The target is the bacterial UPF0235 protein dsmv_3240: MFIDEKENGITFKVFVQPRSSRNMIVGSHGDALKVKLTAPPVGGAANRMCITFFSKILGVPKSYLEIQAGHAGRTKILRVLLDEGCSDRRRIRELLKKISVQ

The starting binder is a nanobody, numbered sequentially along its chain: QLQLQESGPGLVKPSETLSLTCTVSGGSVTRPGYYWGWIRQPPGKGLEWIGHILHLVAPKYEPSLENRVTISVDTSKNQFSLKLSSVTAADTAVYYCARGRVFSRSVHRGQGTLVTVSS

Modelled complex:
Amino acid sequence: MFIDEKENGITFKVFVQPRSSRNMIVGSHGDALKVKLTAPPVGGAANRMCITFFSKILGVPKSYLEIQAGHAGRTKILRVLLDEGCSDRRRIRELLKKISVQ
Amino acid sequence: QLQLQESGPGLVKPSETLSLTCTVSGGSVTRPGYYWGWIRQPPGKGLEWIGHILHLVAPKYEPSLENRVTISVDTSKNQFSLKLSSVTAADTAVYYCARGRVFSRSVHRGQGTLVTVSS
């Protein structure tokens, strides 16, 4: 799984499967997390749902998450906004690693 | 104060499904950073990992069991469960539910429940 740490946060890739029966991380798609989302593949619906979903998974407010690239595609680059000294940085890193290598 | 309590039948007939529930108190099955799992100890043998689940992530299973095992979560009851289908005498064991933290190698487990597979 692609995980890239920078001064202002952690970046990772997701591959979205829309119109699913439930929201769930189901494995890998290349170097991305494969994620089922219930939202249709129209407008910003899948993007908003993706942010809400990862807010729950990572235990961070939605305002800490952004789609950095891939707004219109199935493959998206997400970033968790974390200051360099943030106490949550290690927890978030280890959680992303655990999810990816399961 | 985390407590894990296994419940379910102690006797299961061959070819049937073993079904256990773990009731969690002093913690939440939806809490980020924790995973919930099942382990077992057959008579005279060491501990064997069966599988685990994180909230909103598809479960992971021991490869030799994955065709027969289902782990699921009931968030409304704060419980998680094990179903193991097509059991044989080899599935007789003490079954433990457990909580792990993604950051730690330590695991908190329940007291265990013996399940005997016998006709």

All structures and outcomes here are computed, with no experimental confirmation.

Would ordering H55N/A58S give me a better binder than the starting design, the current reference? No, it is predicted to be far worse. In the binder's CDR2, His55 has no steady contact, while Ala58 hydrogen-bonds backbone to backbone with target Ile25. The variant cannot be placed reliably on the target, and neither mutation can be blamed alone.

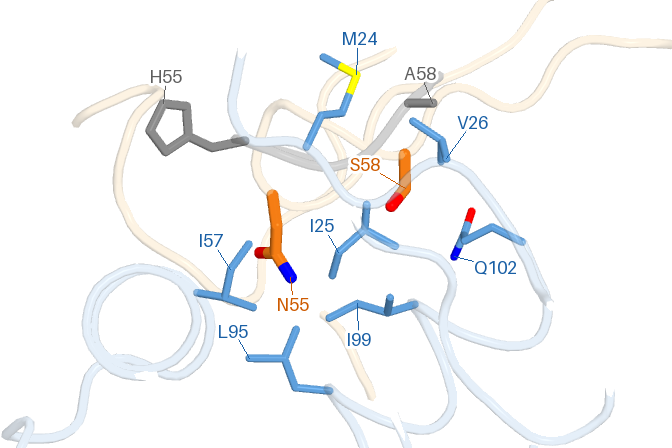
H55N/A58S is laid onto the reference pose near target Met24, Ile25 and Ile57, with old side chains gray, new ones orange and target residues blue. These views use one predicted model apiece and draw its polar contacts as dashes; some don't hold up in repeat predictions, and the text doesn't count them.

Is binding gained or reduced with L54F/L56I? Greatly reduced, by prediction. In CDR2, Leu54 grazes target Leu95, Lys98, Ile99 and Gln102, while Leu56 pairs its backbone with target Ile25 and rests against Phe53 and Ile57. No dependable pose emerges. Both replacements are hydrophobic, so shape may be the problem.

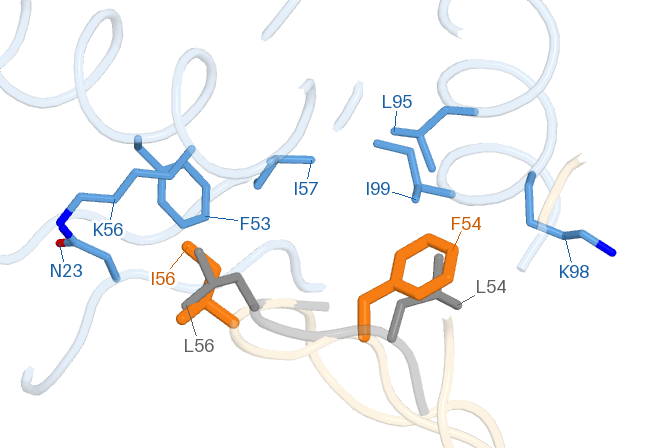
L54F/L56I is shown with target Phe53, Ile57, Leu95 and Lys98.

Might you tell me whether P32S/S104E makes this a weaker binder? Not weaker; predicted to be stronger, in fact. Pro32 in CDR1 lies against target Gly59, whereas Ser32 hydrogen-bonds to target Arg91 and the backbone of Ile57, Leu58 and Gly59. A small hydroxyl plausibly suits the exposed backbone where this helix ends. Binder position 104 has no steady contact before or after, though the mutations are not tested separately. Both enter the reference.

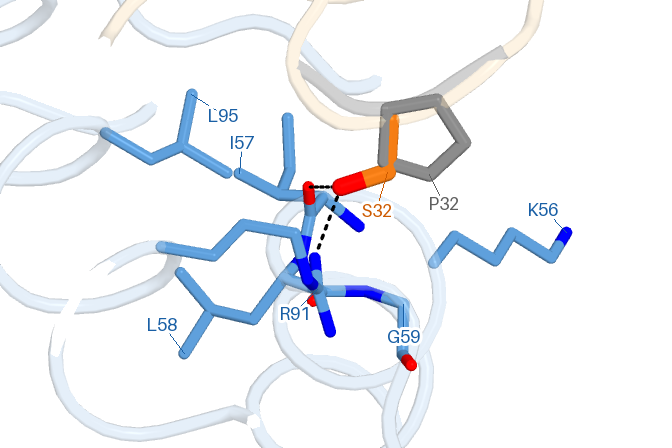
P32S is shown with target Ile57, Leu58, Gly59 and Arg91.

Would S32V/V102I give me a better binder than I have now? No, a far worse one is predicted. Binder Val32 lacks the hydroxyl and only brushes serine's hydrogen-bond partners. In CDR3, Ile102 keeps valine's contacts with target Glu94, Leu95 and Lys98, but binder Phe103 loses a backbone hydrogen bond to target Arg90. Losing serine is a plausible cause, although Ile102 may contribute.

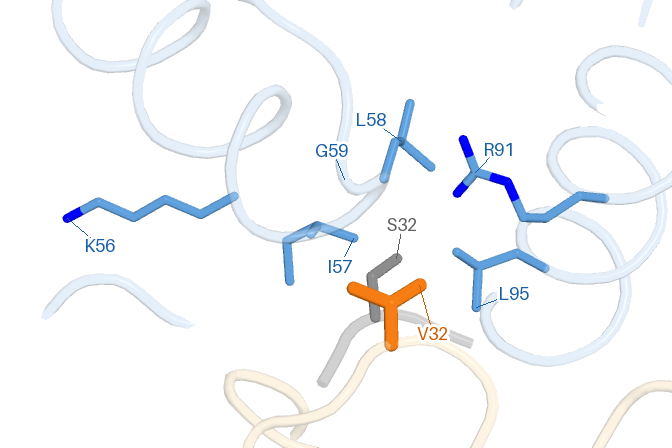
S32V is shown with target Ile57, Leu58, Gly59 and Arg91.

Is binding gained or reduced with V102F? Predicted binding is sharply reduced. The ring still meets target Leu95 and Lys98 but gives up Glu94. Hydrogen bonds from binder Ser32 to target Leu58 and from binder Phe103 to target Arg90 also disappear, suggesting that extra bulk against this helix shifts the binder.

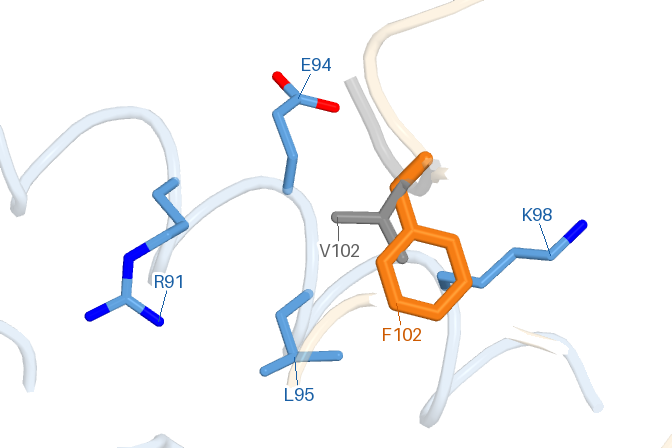
V102F is shown with target Glu94, Leu95 and Lys98.

Could you tell me whether V102K weakens the binder? Yes, it is predicted to be much weaker. Binder Val102 sits against target Glu94, Leu95 and Lys98, and with lysine there is no trustworthy pose. A long, charged side chain probably suits Leu95 poorly, despite the nearby glutamate.

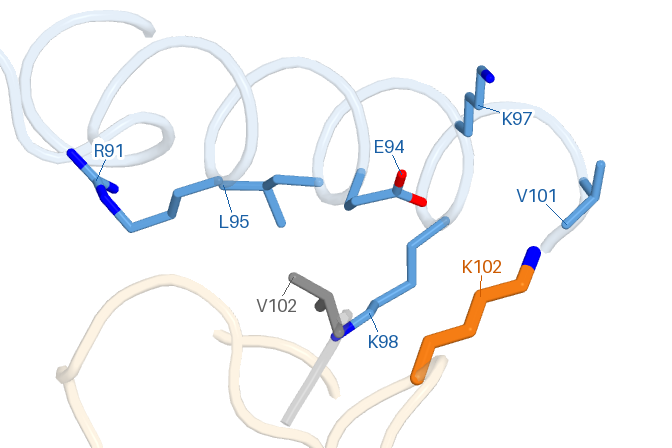
V102K is shown with target Glu94, Leu95 and Lys98.

Would ordering L56F get me a better binder? No, it is expected to be far worse. Binder Phe56 keeps the backbone bond to target Ile25 and the packing against Phe53 and Ile57, and adds Lys56. Elsewhere, binder Phe103 loses its bond to target Arg90. The local contacts do not explain so large a drop.

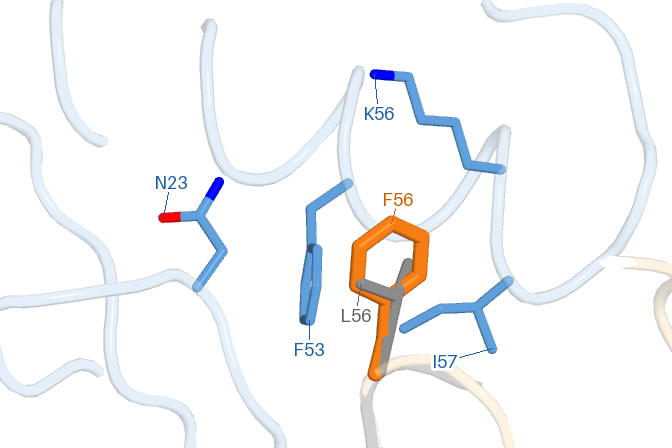
L56F is shown with target Phe53, Lys56 and Ile57.

Does binding rise or fall with V102R? It falls steeply in the prediction. Valine's fit against target Glu94, Leu95 and Lys98 gives way to an uncertain placement. As with lysine, length and positive charge seem ill suited to a spot flanked by target Arg91 and Lys98.

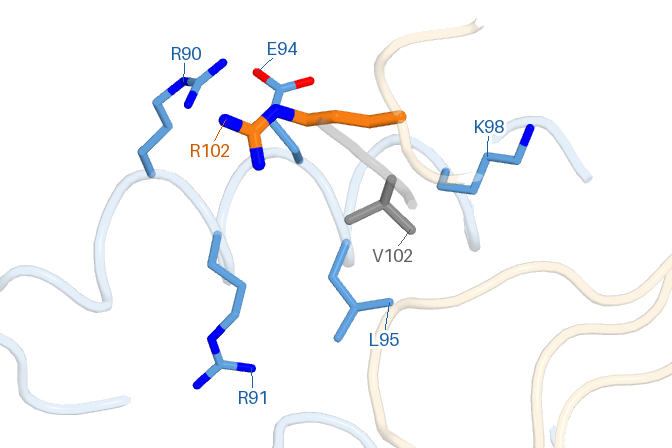
V102R is laid onto the reference pose near target Arg91, Glu94, Leu95 and Lys98.

I wonder, does T30L/G100K make the binder weaker? Yes, much weaker, as modelled. Neither position 30 in CDR1 nor 100 in CDR3 steadily touches the target, before or after, so the effect appears indirect. Binder Ala58 gains contact with target Met24, but binder Ser32 loses its bond to target Leu58, and binder Phe103 lets go of target Arg90.

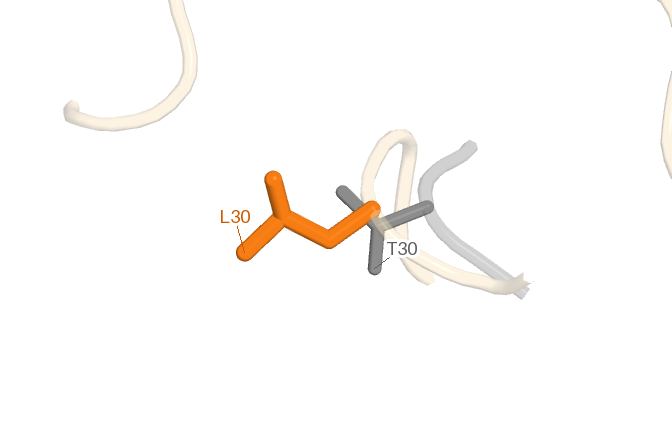
T30L is shown with no target residue close enough to draw.

Would S32Y/L56F be a better binder to order? No, it is predicted to be far worse. Large rings replace the binder's hydrogen-bonding serine and the leucine lying against target Phe53 and Ile57, and no reliable pose results. L56F is already costly alone, so the share due to Tyr32 is unknown.

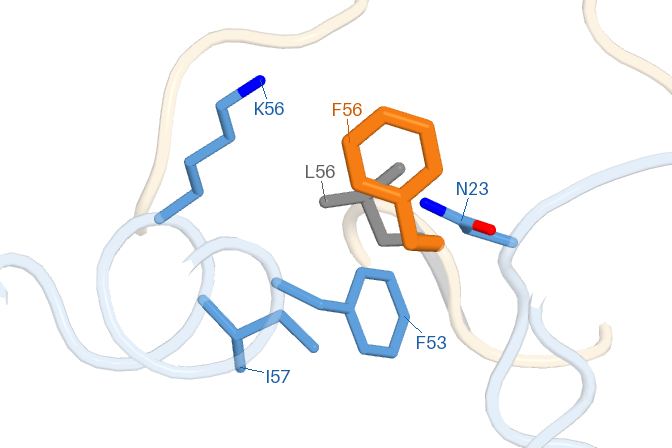
L56F is shown with target Asn23, Phe53, Lys56 and Ile57.

Is binding gained or reduced with V57T/V102T? Computed binding is greatly reduced. Binder Val57 touches target Ile25 and Ile99, and binder Val102 covers target Leu95; the variant has no convincing placement. Threonine is nearly valine's shape, which suggests that polarity is unwelcome at one or both sites.

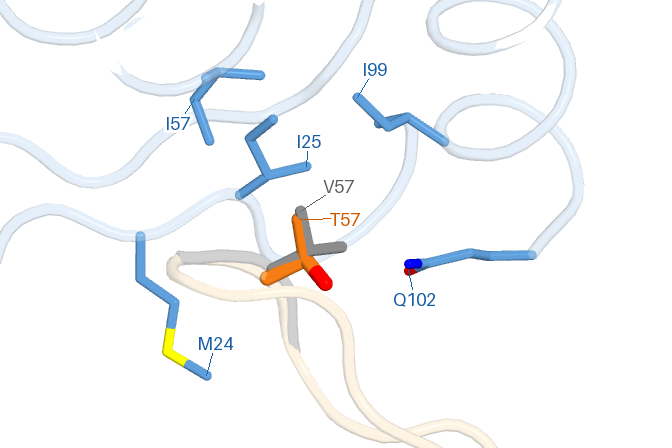
V57T is shown with target Ile25, Ile57 and Ile99.

Might H55Y/K60I make this a weaker binder? Not weaker, just about equivalent in the prediction, so the reference stays. In CDR2, Tyr55 skims target Ile57 as histidine does, and Ile60 retains lysine's contact with target Gln102. Binder Phe103 loses both its bond and its packing with target Arg90, so that loss alone probably does not explain the earlier drops.

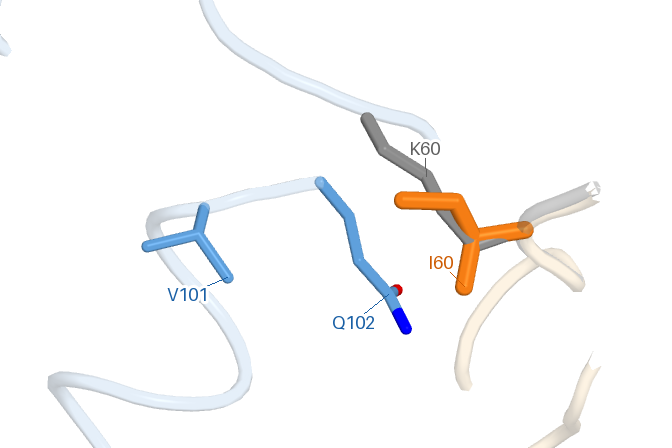
K60I is shown with target Val101 and Gln102.

Would ordering H52T/A58Y improve on the reference? No, predicted binding is far worse. Binder His52 lightly touches target Lys98 and Gln102, and binder Ala58 pairs with the backbone of target Ile25. The variant's placement is uncertain. Tyrosine may crowd that close backbone pairing, but its effect is not isolated.

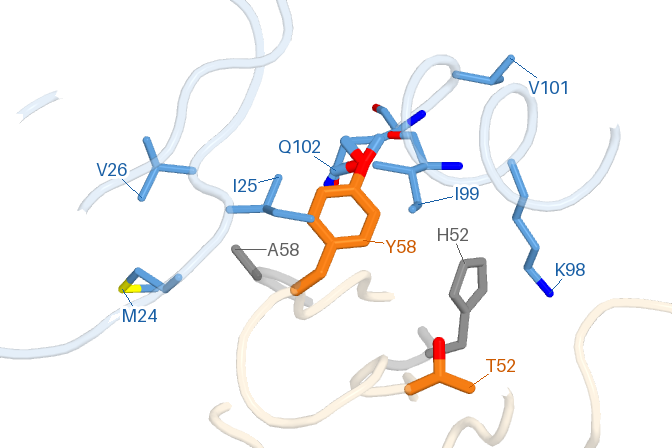
H52T/A58Y is shown with target Ile25, Lys98 and Gln102.

Is binding gained or lost with Y35F/V102Y? It is predicted to be reduced. Phe35 in CDR1 keeps tyrosine's contact with target Lys98. Binder Tyr102 retains valine's partners and also lies against target Arg91, hydrogen-bonding to its backbone. Binder His52 gains a bond to target Gln102, while binder Phe103 loses its bond to target Arg90. The new contacts may only partly offset the cost of a ring at 102.

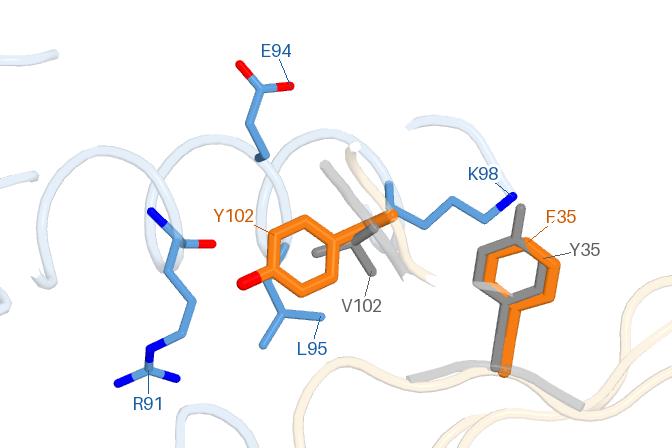
Y35F/V102Y is shown with target Arg91, Glu94, Leu95 and Lys98.

Could you say whether L56P/K60S weakens binding? Yes, severely, according to the prediction. No reliable pose remains. Proline lacks a backbone NH and leucine's reach, so it could disrupt both pairing with target Ile25 and packing against Phe53 and Ile57. Shortening binder Lys60, which touches target Gln102, may also matter.

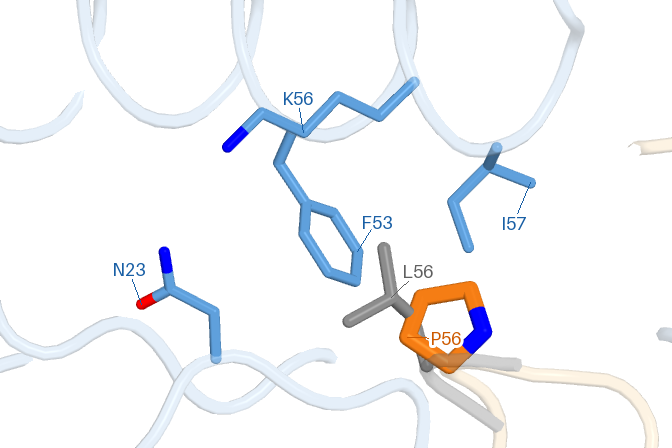
L56P is laid onto the reference pose near target Phe53 and Ile57.

Would Y35D/K60Q give me a better binder? No, a far worse one is expected. Binder Asp35 still touches target Lys98 and adds a salt bridge, while binder Gln60 adds bonds to the backbone of target Val101 and Gln102. However, binder Ser32 and Phe103 lose their bonds to target Leu58 and Arg90, respectively, and binder Val102 leaves target Glu94. The new polar contacts may not repay these losses and the removal of a ring.

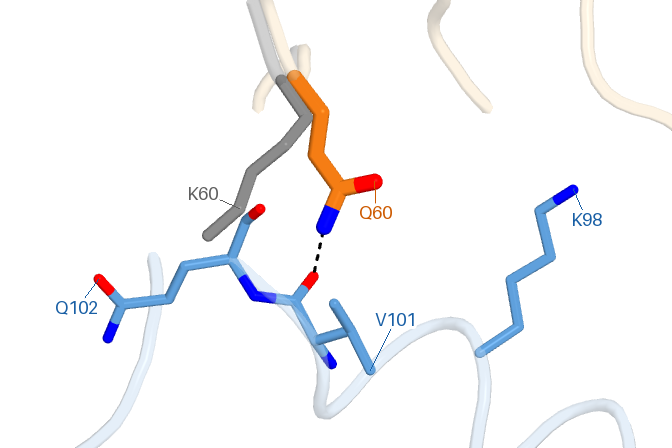
K60Q is shown with target Lys98, Val101 and Gln102.

Is binding gained or reduced with I53L/V57W? Heavily reduced, as computed. Binder Ile53 has no steady contact, whereas Val57 nestles against target Ile25 and Ile99. The variant cannot be placed with confidence. Tryptophan may be too large there, though Leu53 could also reshape CDR2.

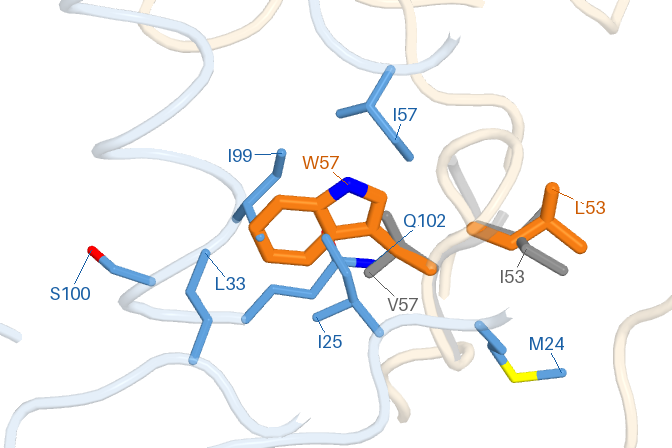
I53L/V57W is laid onto the reference pose near target Ile25, Ile57 and Ile99.

I wonder, does F103D make the binder weaker? Not weaker; it is predicted to be stronger, and it joins the reference. Asp103 in CDR3 keeps the backbone bond to target Arg90 and the contact with Glu94, giving up the ring's packing against Arg90. Negative charge may suit the nearby target Arg90 and Arg91, but no salt bridge appears, so the contacts leave the gain unexplained.

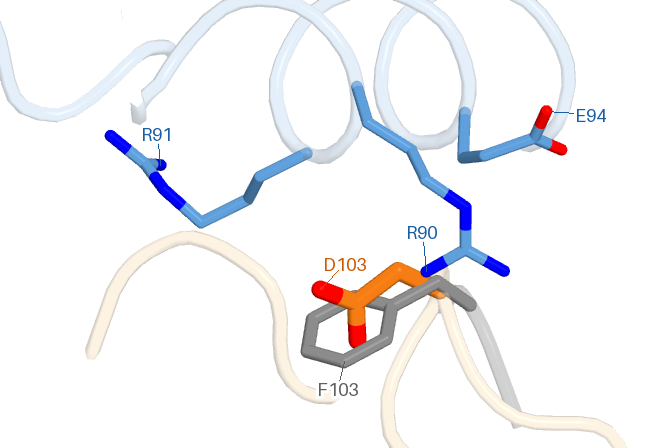
F103D is shown with target Arg90, Arg91 and Glu94.

The best design carries P32S/F103D/S104E, has a confidently modelled interface and is predicted to bind far better than the start: QLQLQESGPGLVKPSETLSLTCTVSGGSVTRSGYYWGWIRQPPGKGLEWIGHILHLVAPKYEPSLENRVTISVDTSKNQFSLKLSSVTAADTAVYYCARGRVDERSVHRGQGTLVTVSS

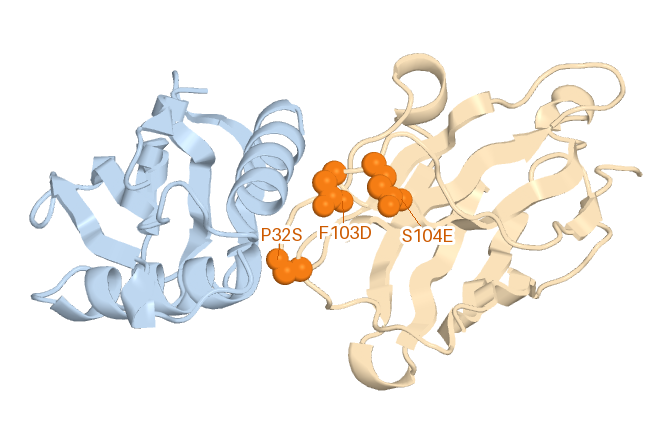
The final complex shows the target in pale blue and the binder in pale orange, with the P32S/F103D/S104E side chains as orange spheres.

Against this target, the predictions favor a small hydrogen-bonding residue at binder position 32, where serine meets target Arg91 and the backbone of Ile57 to Gly59. In CDR2, they favor Leu56 and Ala58 pairing with the backbone of target Ile25, with modest aliphatic side chains at 56 and 57 covering target Phe53, Ile57 and Ile99. Along the target helix bearing Glu94, Leu95 and Lys98, they favor compact, nonpolar Val102 on the binder, with Tyr35 retained against the lysine and Asp103 preferred to phenylalanine near target Arg90.

Binder positions 55 and 60 appear more forgiving, at least of tyrosine and isoleucine together. The predictions disfavor rings or long positive side chains at 102 and phenylalanine at 56. Paired mutations also caution, less directly, against replacing Ser32, putting proline at 56, enlarging 57 or 58, or making the contacting valines polar. An added salt bridge or hydrogen bond does not ensure better predicted binding when the surrounding fit changes.